Biochemist: The surface this nanobody covers is a stretch of β-sheet with a helix alongside, on the dissimilatory siroheme-sulfite reductase gamma subunit-like protein from Desulfovibrionales.

Target: MSVTPEALLAKVKEMYPEIAKYKLKADMRYDEAKKTWVLELVKNGHVLVTHIEAEDAEKCLGGVECVYLTHQVGQFIRVYCEGGDSCKV

Starting nanobody: QLQLVESGGGLVQAGGSLRLSCTASGFADRMGWFRQGPGKEREFVASINDDGRAIYYADSVKGRFTISRDNAKNTLYLQMNSLKSEDTAVYYCAAYKYESERSGFAEVYWGKGTRVTVSS

The two are predicted to dock like this:
Amino acid sequence: MSVTPEALLAKVKEMYPEIAKYKLKADMRYDEAKKTWVLELVKNGHVLVTHIEAEDAEKCLGGVECVYLTHQVGQFIRVYCEGGDSCKV
Amino acid sequence: QLQLVESGGGLVQAGGSLRLSCTASGFADRMGWFRQGPGKEREFVASINDDGRAIYYADSVKGRFTISRDNAKNTLYLQMNSLKSEDTAVYYCAAYKYESERSGFAEVYWGKGTRVTVSS
Repeated sequence: MSVTPEALLAKVKEMYPEIAKYKLKADMRYDEAKKTWVLELVKNGHVLVTHIEAEDAEKCLGGVECVYLTHQVGQFIRVYCEGGDSCKV
Repeated sequence: QLQLVESGGGLVQAGGSLRLSCTASGFADRMGWFRQGPGKEREFVASINDDGRAIYYADSVKGRFTISRDNAKNTLYLQMNSLKSEDTAVYYCAAYKYESERSGFAEVYWGKGTRVTVSS
């Protein structure tokens, strides 16, 4: 299965509906120097960054799991978007 | 420690244009602009990732402001067109550095700011 930024990002948005709920911006790219996928979640200038190894990206795209994102997305929202749909600057 | 120096601020008439620059002492994974108007909290304006493919704008500046960067010069730009009095603020450059293999909140470095005043 070919991993592309678009496919991986679409899978992440599907698995974490909080991204759309809190209007987070999401970007996925491959960093050639680090040999890892980089996911950025961005809101009001706050950034959560996740590095995803190629093997894990293949598992994520295949529906096995997207490692470590559930806790971090939840924490990002709790810290910066606490109390509803509004998010801190 | 990453150091950031903004320039290009000044006085401009409403409807005019101004270009801000920010030179960083090294590479940053994402760079952005924030602003703080009189008596207001600092607010996000725009950000751009390292290769320029992920660009985000605050709704208040969409269509009027354009962010770009020149990685060879470690320089960030903000082209501001159709300026309004509401754009009057100190504009701050921000640079985001990601820890290498770890997930987490990005470390942010700030410049000292450059003042923009839009007269009516």

How do they meet?

Structural biologist: The binder's long third loop pairs its backbone with the target strand at Val47 and Val49, numbering each chain sequentially rather than by an antibody scheme. All structures and binding changes here are computed, not measured. Each trial is compared with the reference, the best design so far.

Biochemist: What does Tyr98→Lys + Phe105→Leu do to the binder?

Structural biologist: Predicted affinity decreases sharply. Tyr98 lies across the target sheet and hydrogen-bonds to its Glu40, while Phe105 nestles between target Leu48 and the helix. The variant cannot be placed reliably, and neither swap can be blamed alone.

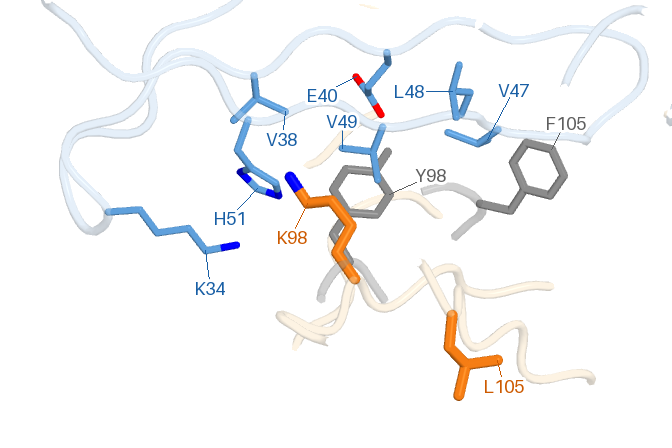
Tyr98→Lys + Phe105→Leu near target Glu40, Val47 and Leu48, with old side chains gray, new ones orange and target residues blue. In every panel, a dashed line is a polar contact in that particular model; some don't hold up in repeat predictions, and the text doesn't count them.

Biochemist: And Tyr96→Glu + Arg102→Asn?

Structural biologist: That is a far poorer predicted binder, with no dependable pose. In the reference, Tyr96 hydrogen-bonds to the backbone of target Gly45, and Arg102 only grazes the strand. The added negative charge may be unwelcome.

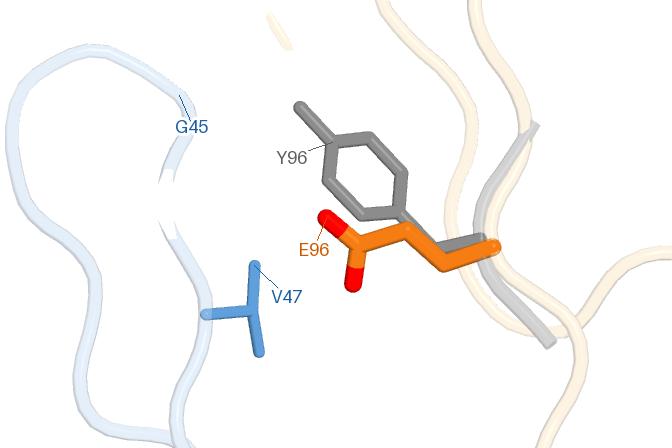
Tyr96→Glu beside target Gly45 and Val47.

Biochemist: What about Asp51→Trp?

Structural biologist: Predicted affinity increases, and this becomes the reference. Neither side chain holds a steady contact with the target here, so the contacts don't explain the gain.

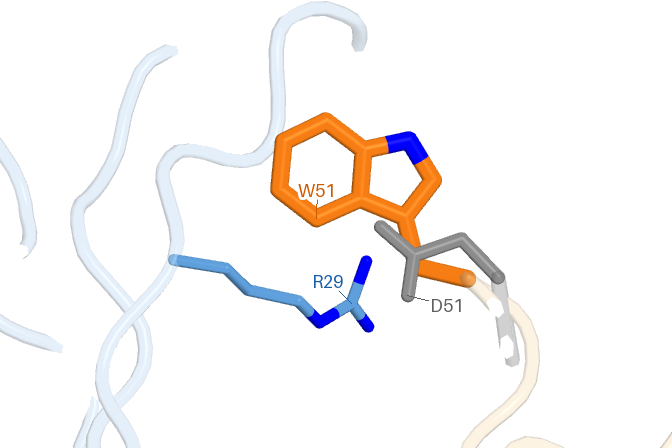
Asp51→Trp near target Arg29.

Biochemist: From there, Trp51→Gln + Gly104→Trp?

Structural biologist: It is expected to be a weaker binder. Gln51 hardly reaches the target. Trp104 keeps the backbone bond to target Val49 and adds packing against Leu48, Thr50 and Gln72, but binder Glu99 and Arg102 lose hydrogen bonds to target His51. The bulky ring may displace the loop.

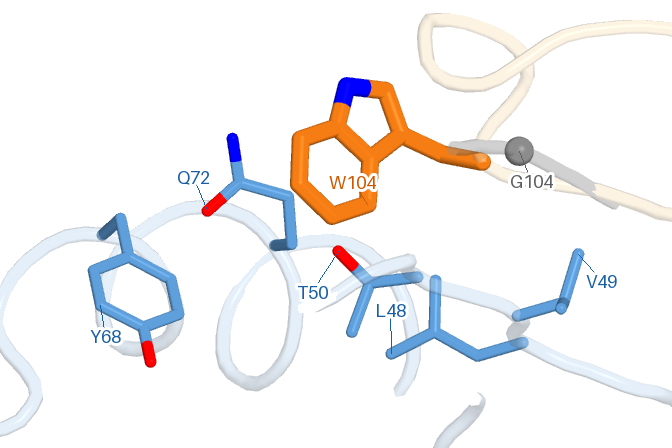
Gly104→Trp among target Leu48, Thr50 and Gln72.

Biochemist: How does Ala54→Arg + Ala106→Arg fare?

Structural biologist: It is predicted to diminish binding greatly. Ala54 rests against target Asp27, and Ala106 against target Val47, with which it also pairs backbones. No convincing complex emerges, perhaps because one or both sites lack room for arginine.

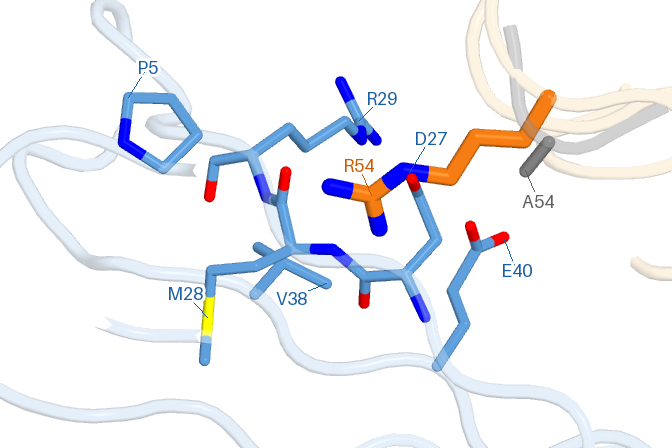
Ala54→Arg near target Asp27, Arg29 and Glu40.

Biochemist: And Phe105→Glu alone?

Structural biologist: Predicted affinity is about unchanged, so the reference keeps phenylalanine. Its ring contacts target Leu48, Gln75, Phe76, Val79 and Tyr80. Glutamate retains the Tyr80 packing and hydrogen-bonds to target His46 and Tyr80, while binder Asp29 gains a salt bridge to target Arg29. Polar contacts apparently offset the lost hydrophobic ones.

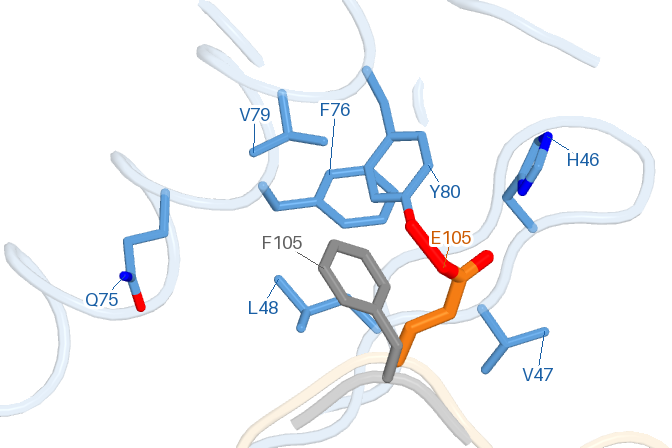
Phe105→Glu with target His46, Phe76 and Tyr80.

Biochemist: What comes of Asp50→Ile + Tyr98→Asp?

Structural biologist: A much poorer predicted binder, whose placement is uncertain. Isoleucine cannot make Asp50's salt bridge to target Arg29. Aspartate at 98 replaces a ring that covers target Val47 and Val49, and it could repel target Glu40.

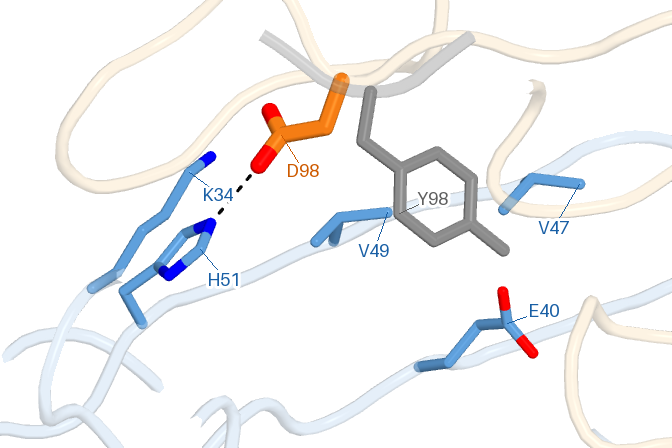
Tyr98→Asp near target Glu40, Val47 and Val49.

Biochemist: What about Gly104→Glu?

Structural biologist: Predicted binding stays roughly level, and glycine stays in the reference. The bond to target Val49 needs only backbone atoms and survives. The loop loses hydrogen bonds to target His51, but binder Ser103 gains contacts with target Thr50 and Gln72, which may compensate.

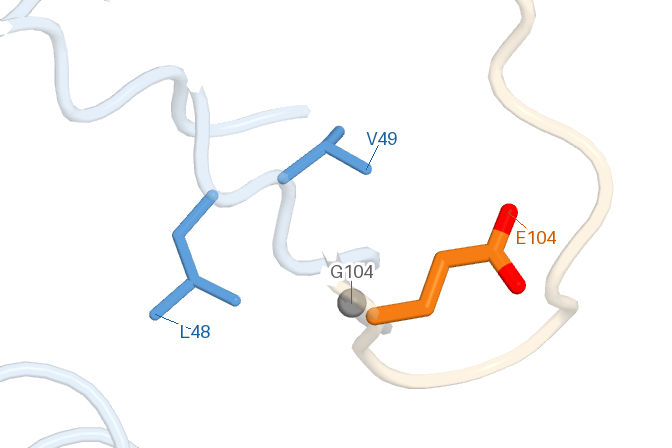
Gly104→Glu beside target Leu48 and Val49.

Biochemist: And Phe105→Leu + Ala106→Leu?

Structural biologist: Predicted affinity decreases steeply, leaving no trustworthy pose. Phe105 ordinarily meets the target helix, and Ala106 the strand at Val47. Since 105 tolerates glutamate, crowding at 106 is plausible, though this pair doesn't isolate it.

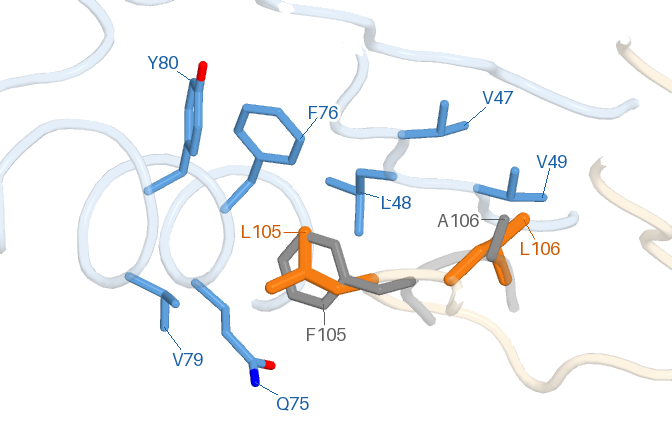
Phe105→Leu + Ala106→Leu with target Val47, Leu48 and Phe76.

Biochemist: How about Asp50→Ile + Gly104→Leu?

Structural biologist: This is expected to be a far weaker binder. The original residues supply the salt bridge to target Arg29 and the backbone bond to target Val49. The new contacts are too uncertain to reveal which swap matters.

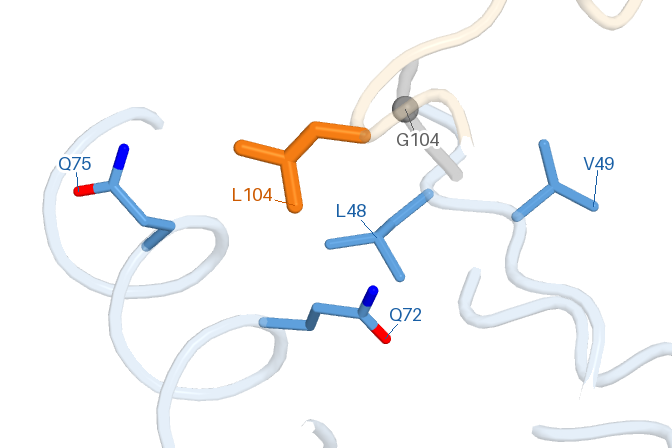
Gly104→Leu near target Leu48, Val49 and Gln72.

Biochemist: What does Asp50→Ser + Glu99→Pro give?

Structural biologist: It is predicted to boost binding, and both swaps carry forward. Ser50 gives up the salt bridge to target Arg29, so that bridge looks dispensable. Pro99 keeps the backbone's hydrogen bond to target His51 and adds packing against Val49, while binder Arg102 now pairs backbones with His51. Proline restricts backbone motion and may hold the loop in a useful shape, but the gain belongs to the pair.

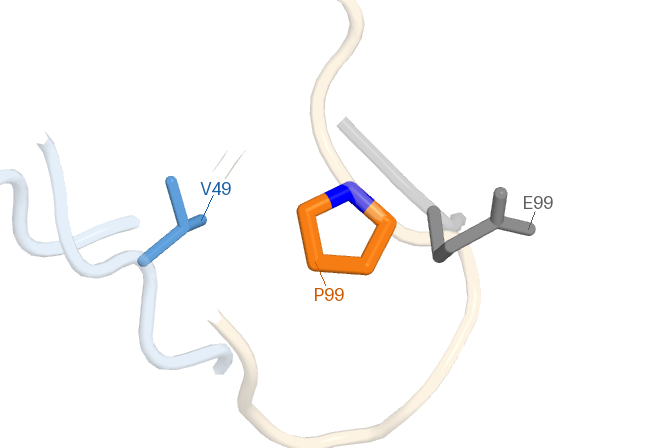
Glu99→Pro beside target Val49.

Biochemist: Then Arg30→Ile + Ser103→Glu?

Structural biologist: Predicted affinity decreases by a wide margin. Ile30 touches target Glu40 and Val47 but cannot replace arginine's salt bridge to Glu40. Glu103 keeps a hydrogen bond to target Gln72 and adds one to His71, yet loses serine's bonds to Val49 and Thr50. Either loss could be responsible.

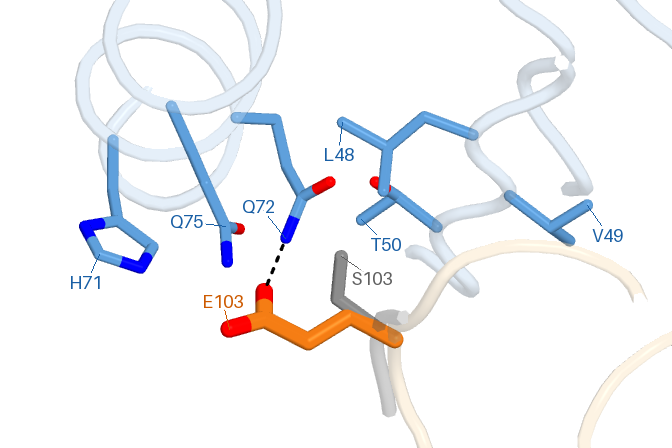
Ser103→Glu among target Thr50, His71 and Gln72.

Biochemist: And Ala54→Lys + Phe105→Ser?

Structural biologist: That makes a much poorer predicted binder, without a settled pose. Lysine might seem suited to target Asp27, but it needs more room than the alanine resting there. Serine is probably too short to reproduce either phenylalanine's packing against the helix or glutamate's hydrogen bonds.

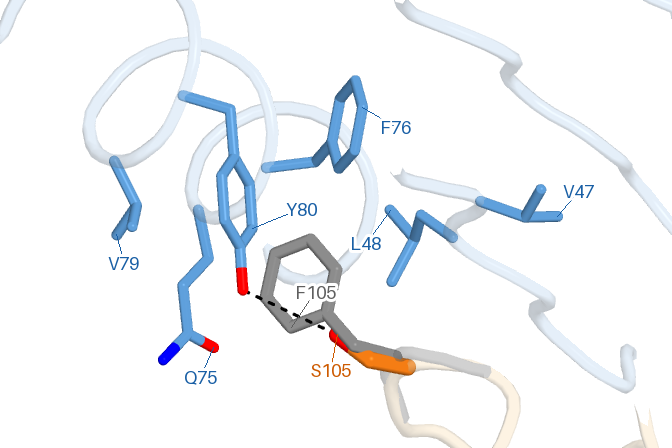
Phe105→Ser near target Leu48, Phe76 and Tyr80.

Biochemist: What about Arg53→Lys + Ala54→Asp?

Structural biologist: The pair is predicted to diminish binding. Arg53 forms a salt bridge with target Asp27, whereas Lys53 makes no lasting contact. Asp54 also brings a negative charge close to Asp27, so attraction seems to give way to repulsion.

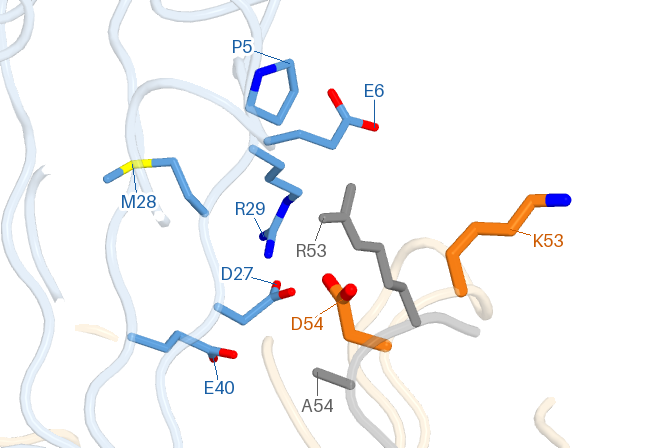
Arg53→Lys + Ala54→Asp around target Asp27 and Arg29.

Biochemist: How does Trp51→Ser + Tyr96→Asn do?

Structural biologist: It is expected to be a stronger binder and becomes the reference. Asn96 preserves tyrosine's hydrogen bond to the backbone of target Gly45 and its contact with Val47. Binder Phe34 gains packing against target Asn44 and Val89, perhaps because the smaller residues allow a closer fit. This comes despite losing the contact Trp51 by now makes with target Arg29, along with binder Arg53's salt bridge.

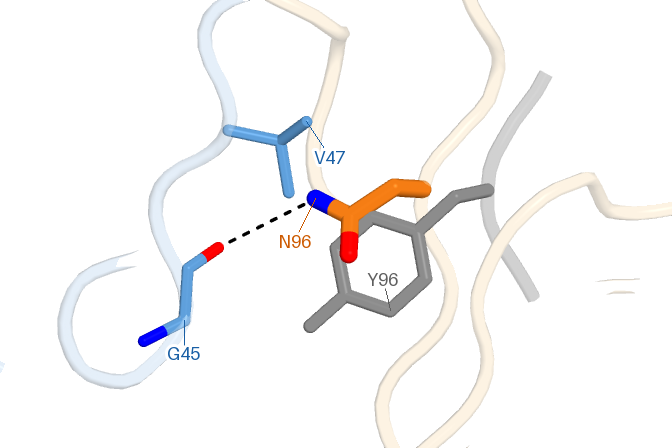
Tyr96→Asn beside target Gly45 and Val47.

Biochemist: And Asn49→Val + Val108→Ile?

Structural biologist: Predicted affinity decreases substantially. Binder position 49 only brushes the target with either residue, while 108 goes from a glancing contact to packing against target Gly45. Elsewhere, binder Phe34 loses target Val89 and binder Ala54 loses target Asp27, although Asp27 gains other partners. These mixed shifts don't readily explain so large a drop.

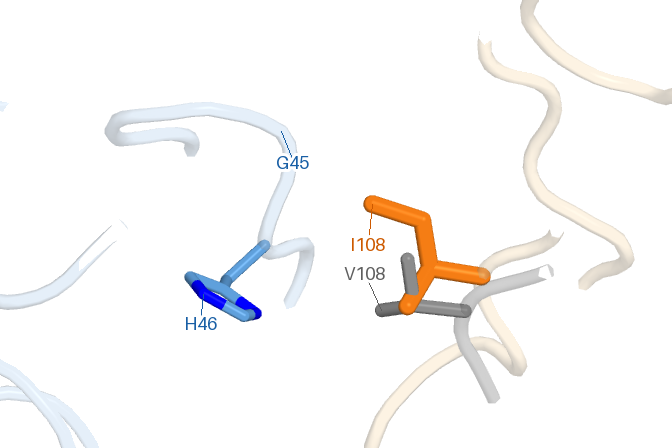
Val108→Ile near target Gly45 and His46.

Biochemist: What does Ala106→Val do?

Structural biologist: By itself, it is predicted to diminish binding severely, and the binder finds no reliable position. Alanine both touches target Val47 and pairs with its backbone, so a branched side chain probably pushes the strands apart. That fits the trials containing arginine and leucine here.

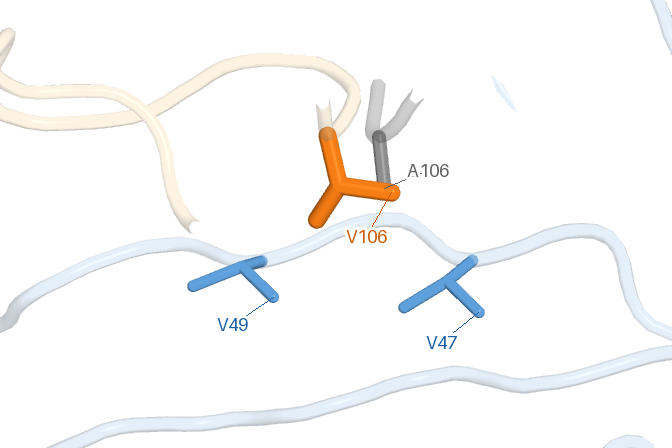
Ala106→Val with target Val47 and Val49.

Biochemist: And Arg30→Leu + Arg102→Asp?

Structural biologist: It is a far poorer predicted binder, with no credible pose. In the reference, Arg30 forms a salt bridge with target Glu40, and Arg102 forms one with target Asp56 while hydrogen-bonding to His51. Removing one positive charge and reversing the other likely suits these acidic partners badly.

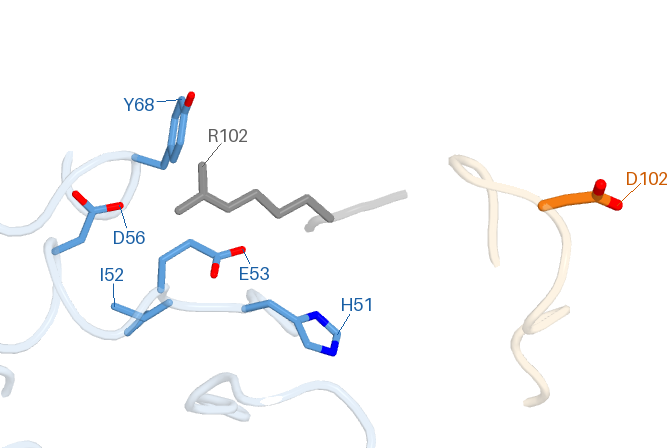
Arg102→Asp near target His51, Glu53 and Asp56.

Biochemist: Which design comes out best overall?

Structural biologist: The one carrying Asp50→Ser + Asp51→Ser + Tyr96→Asn + Glu99→Pro. It is a far better predicted binder than the start, with moderate confidence in its modelled interface.

Its sequence: QLQLVESGGGLVQAGGSLRLSCTASGFADRMGWFRQGPGKEREFVASINSSGRAIYYADSVKGRFTISRDNAKNTLYLQMNSLKSEDTAVYYCAANKYPSERSGFAEVYWGKGTRVTVSS

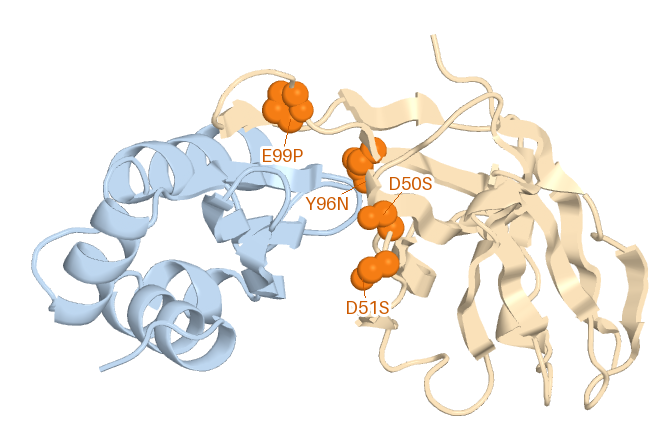
The whole final complex, with the target pale blue, the binder pale orange and side chains that differ from the start as orange spheres.

Biochemist: So what does this target want from a binder?

Structural biologist: The predictions favor a loop that pairs with the exposed target strand: binder 106 with Val47, 104 with Val49 and 102 with His51. Alanine at 106 is the clearest preference, while 104 accepts glycine or glutamate. Around that pairing, they favor Tyr98 reaching target Glu40, a small polar Ser103 by target Thr50 and Gln72, and Phe105 against the helix, where a hydrogen-bonding glutamate does about as well.

They also favor arginines at 30 and 102 facing target Glu40 and Asp56, a small neutral residue at 54, proline at 99, asparagine at 96 and serines at 50 and 51, though those preferences rest on paired swaps. They argue against bulk at 106, large hydrophobic residues at 104, and acidic side chains facing target Asp27, Glu40 or Asp56.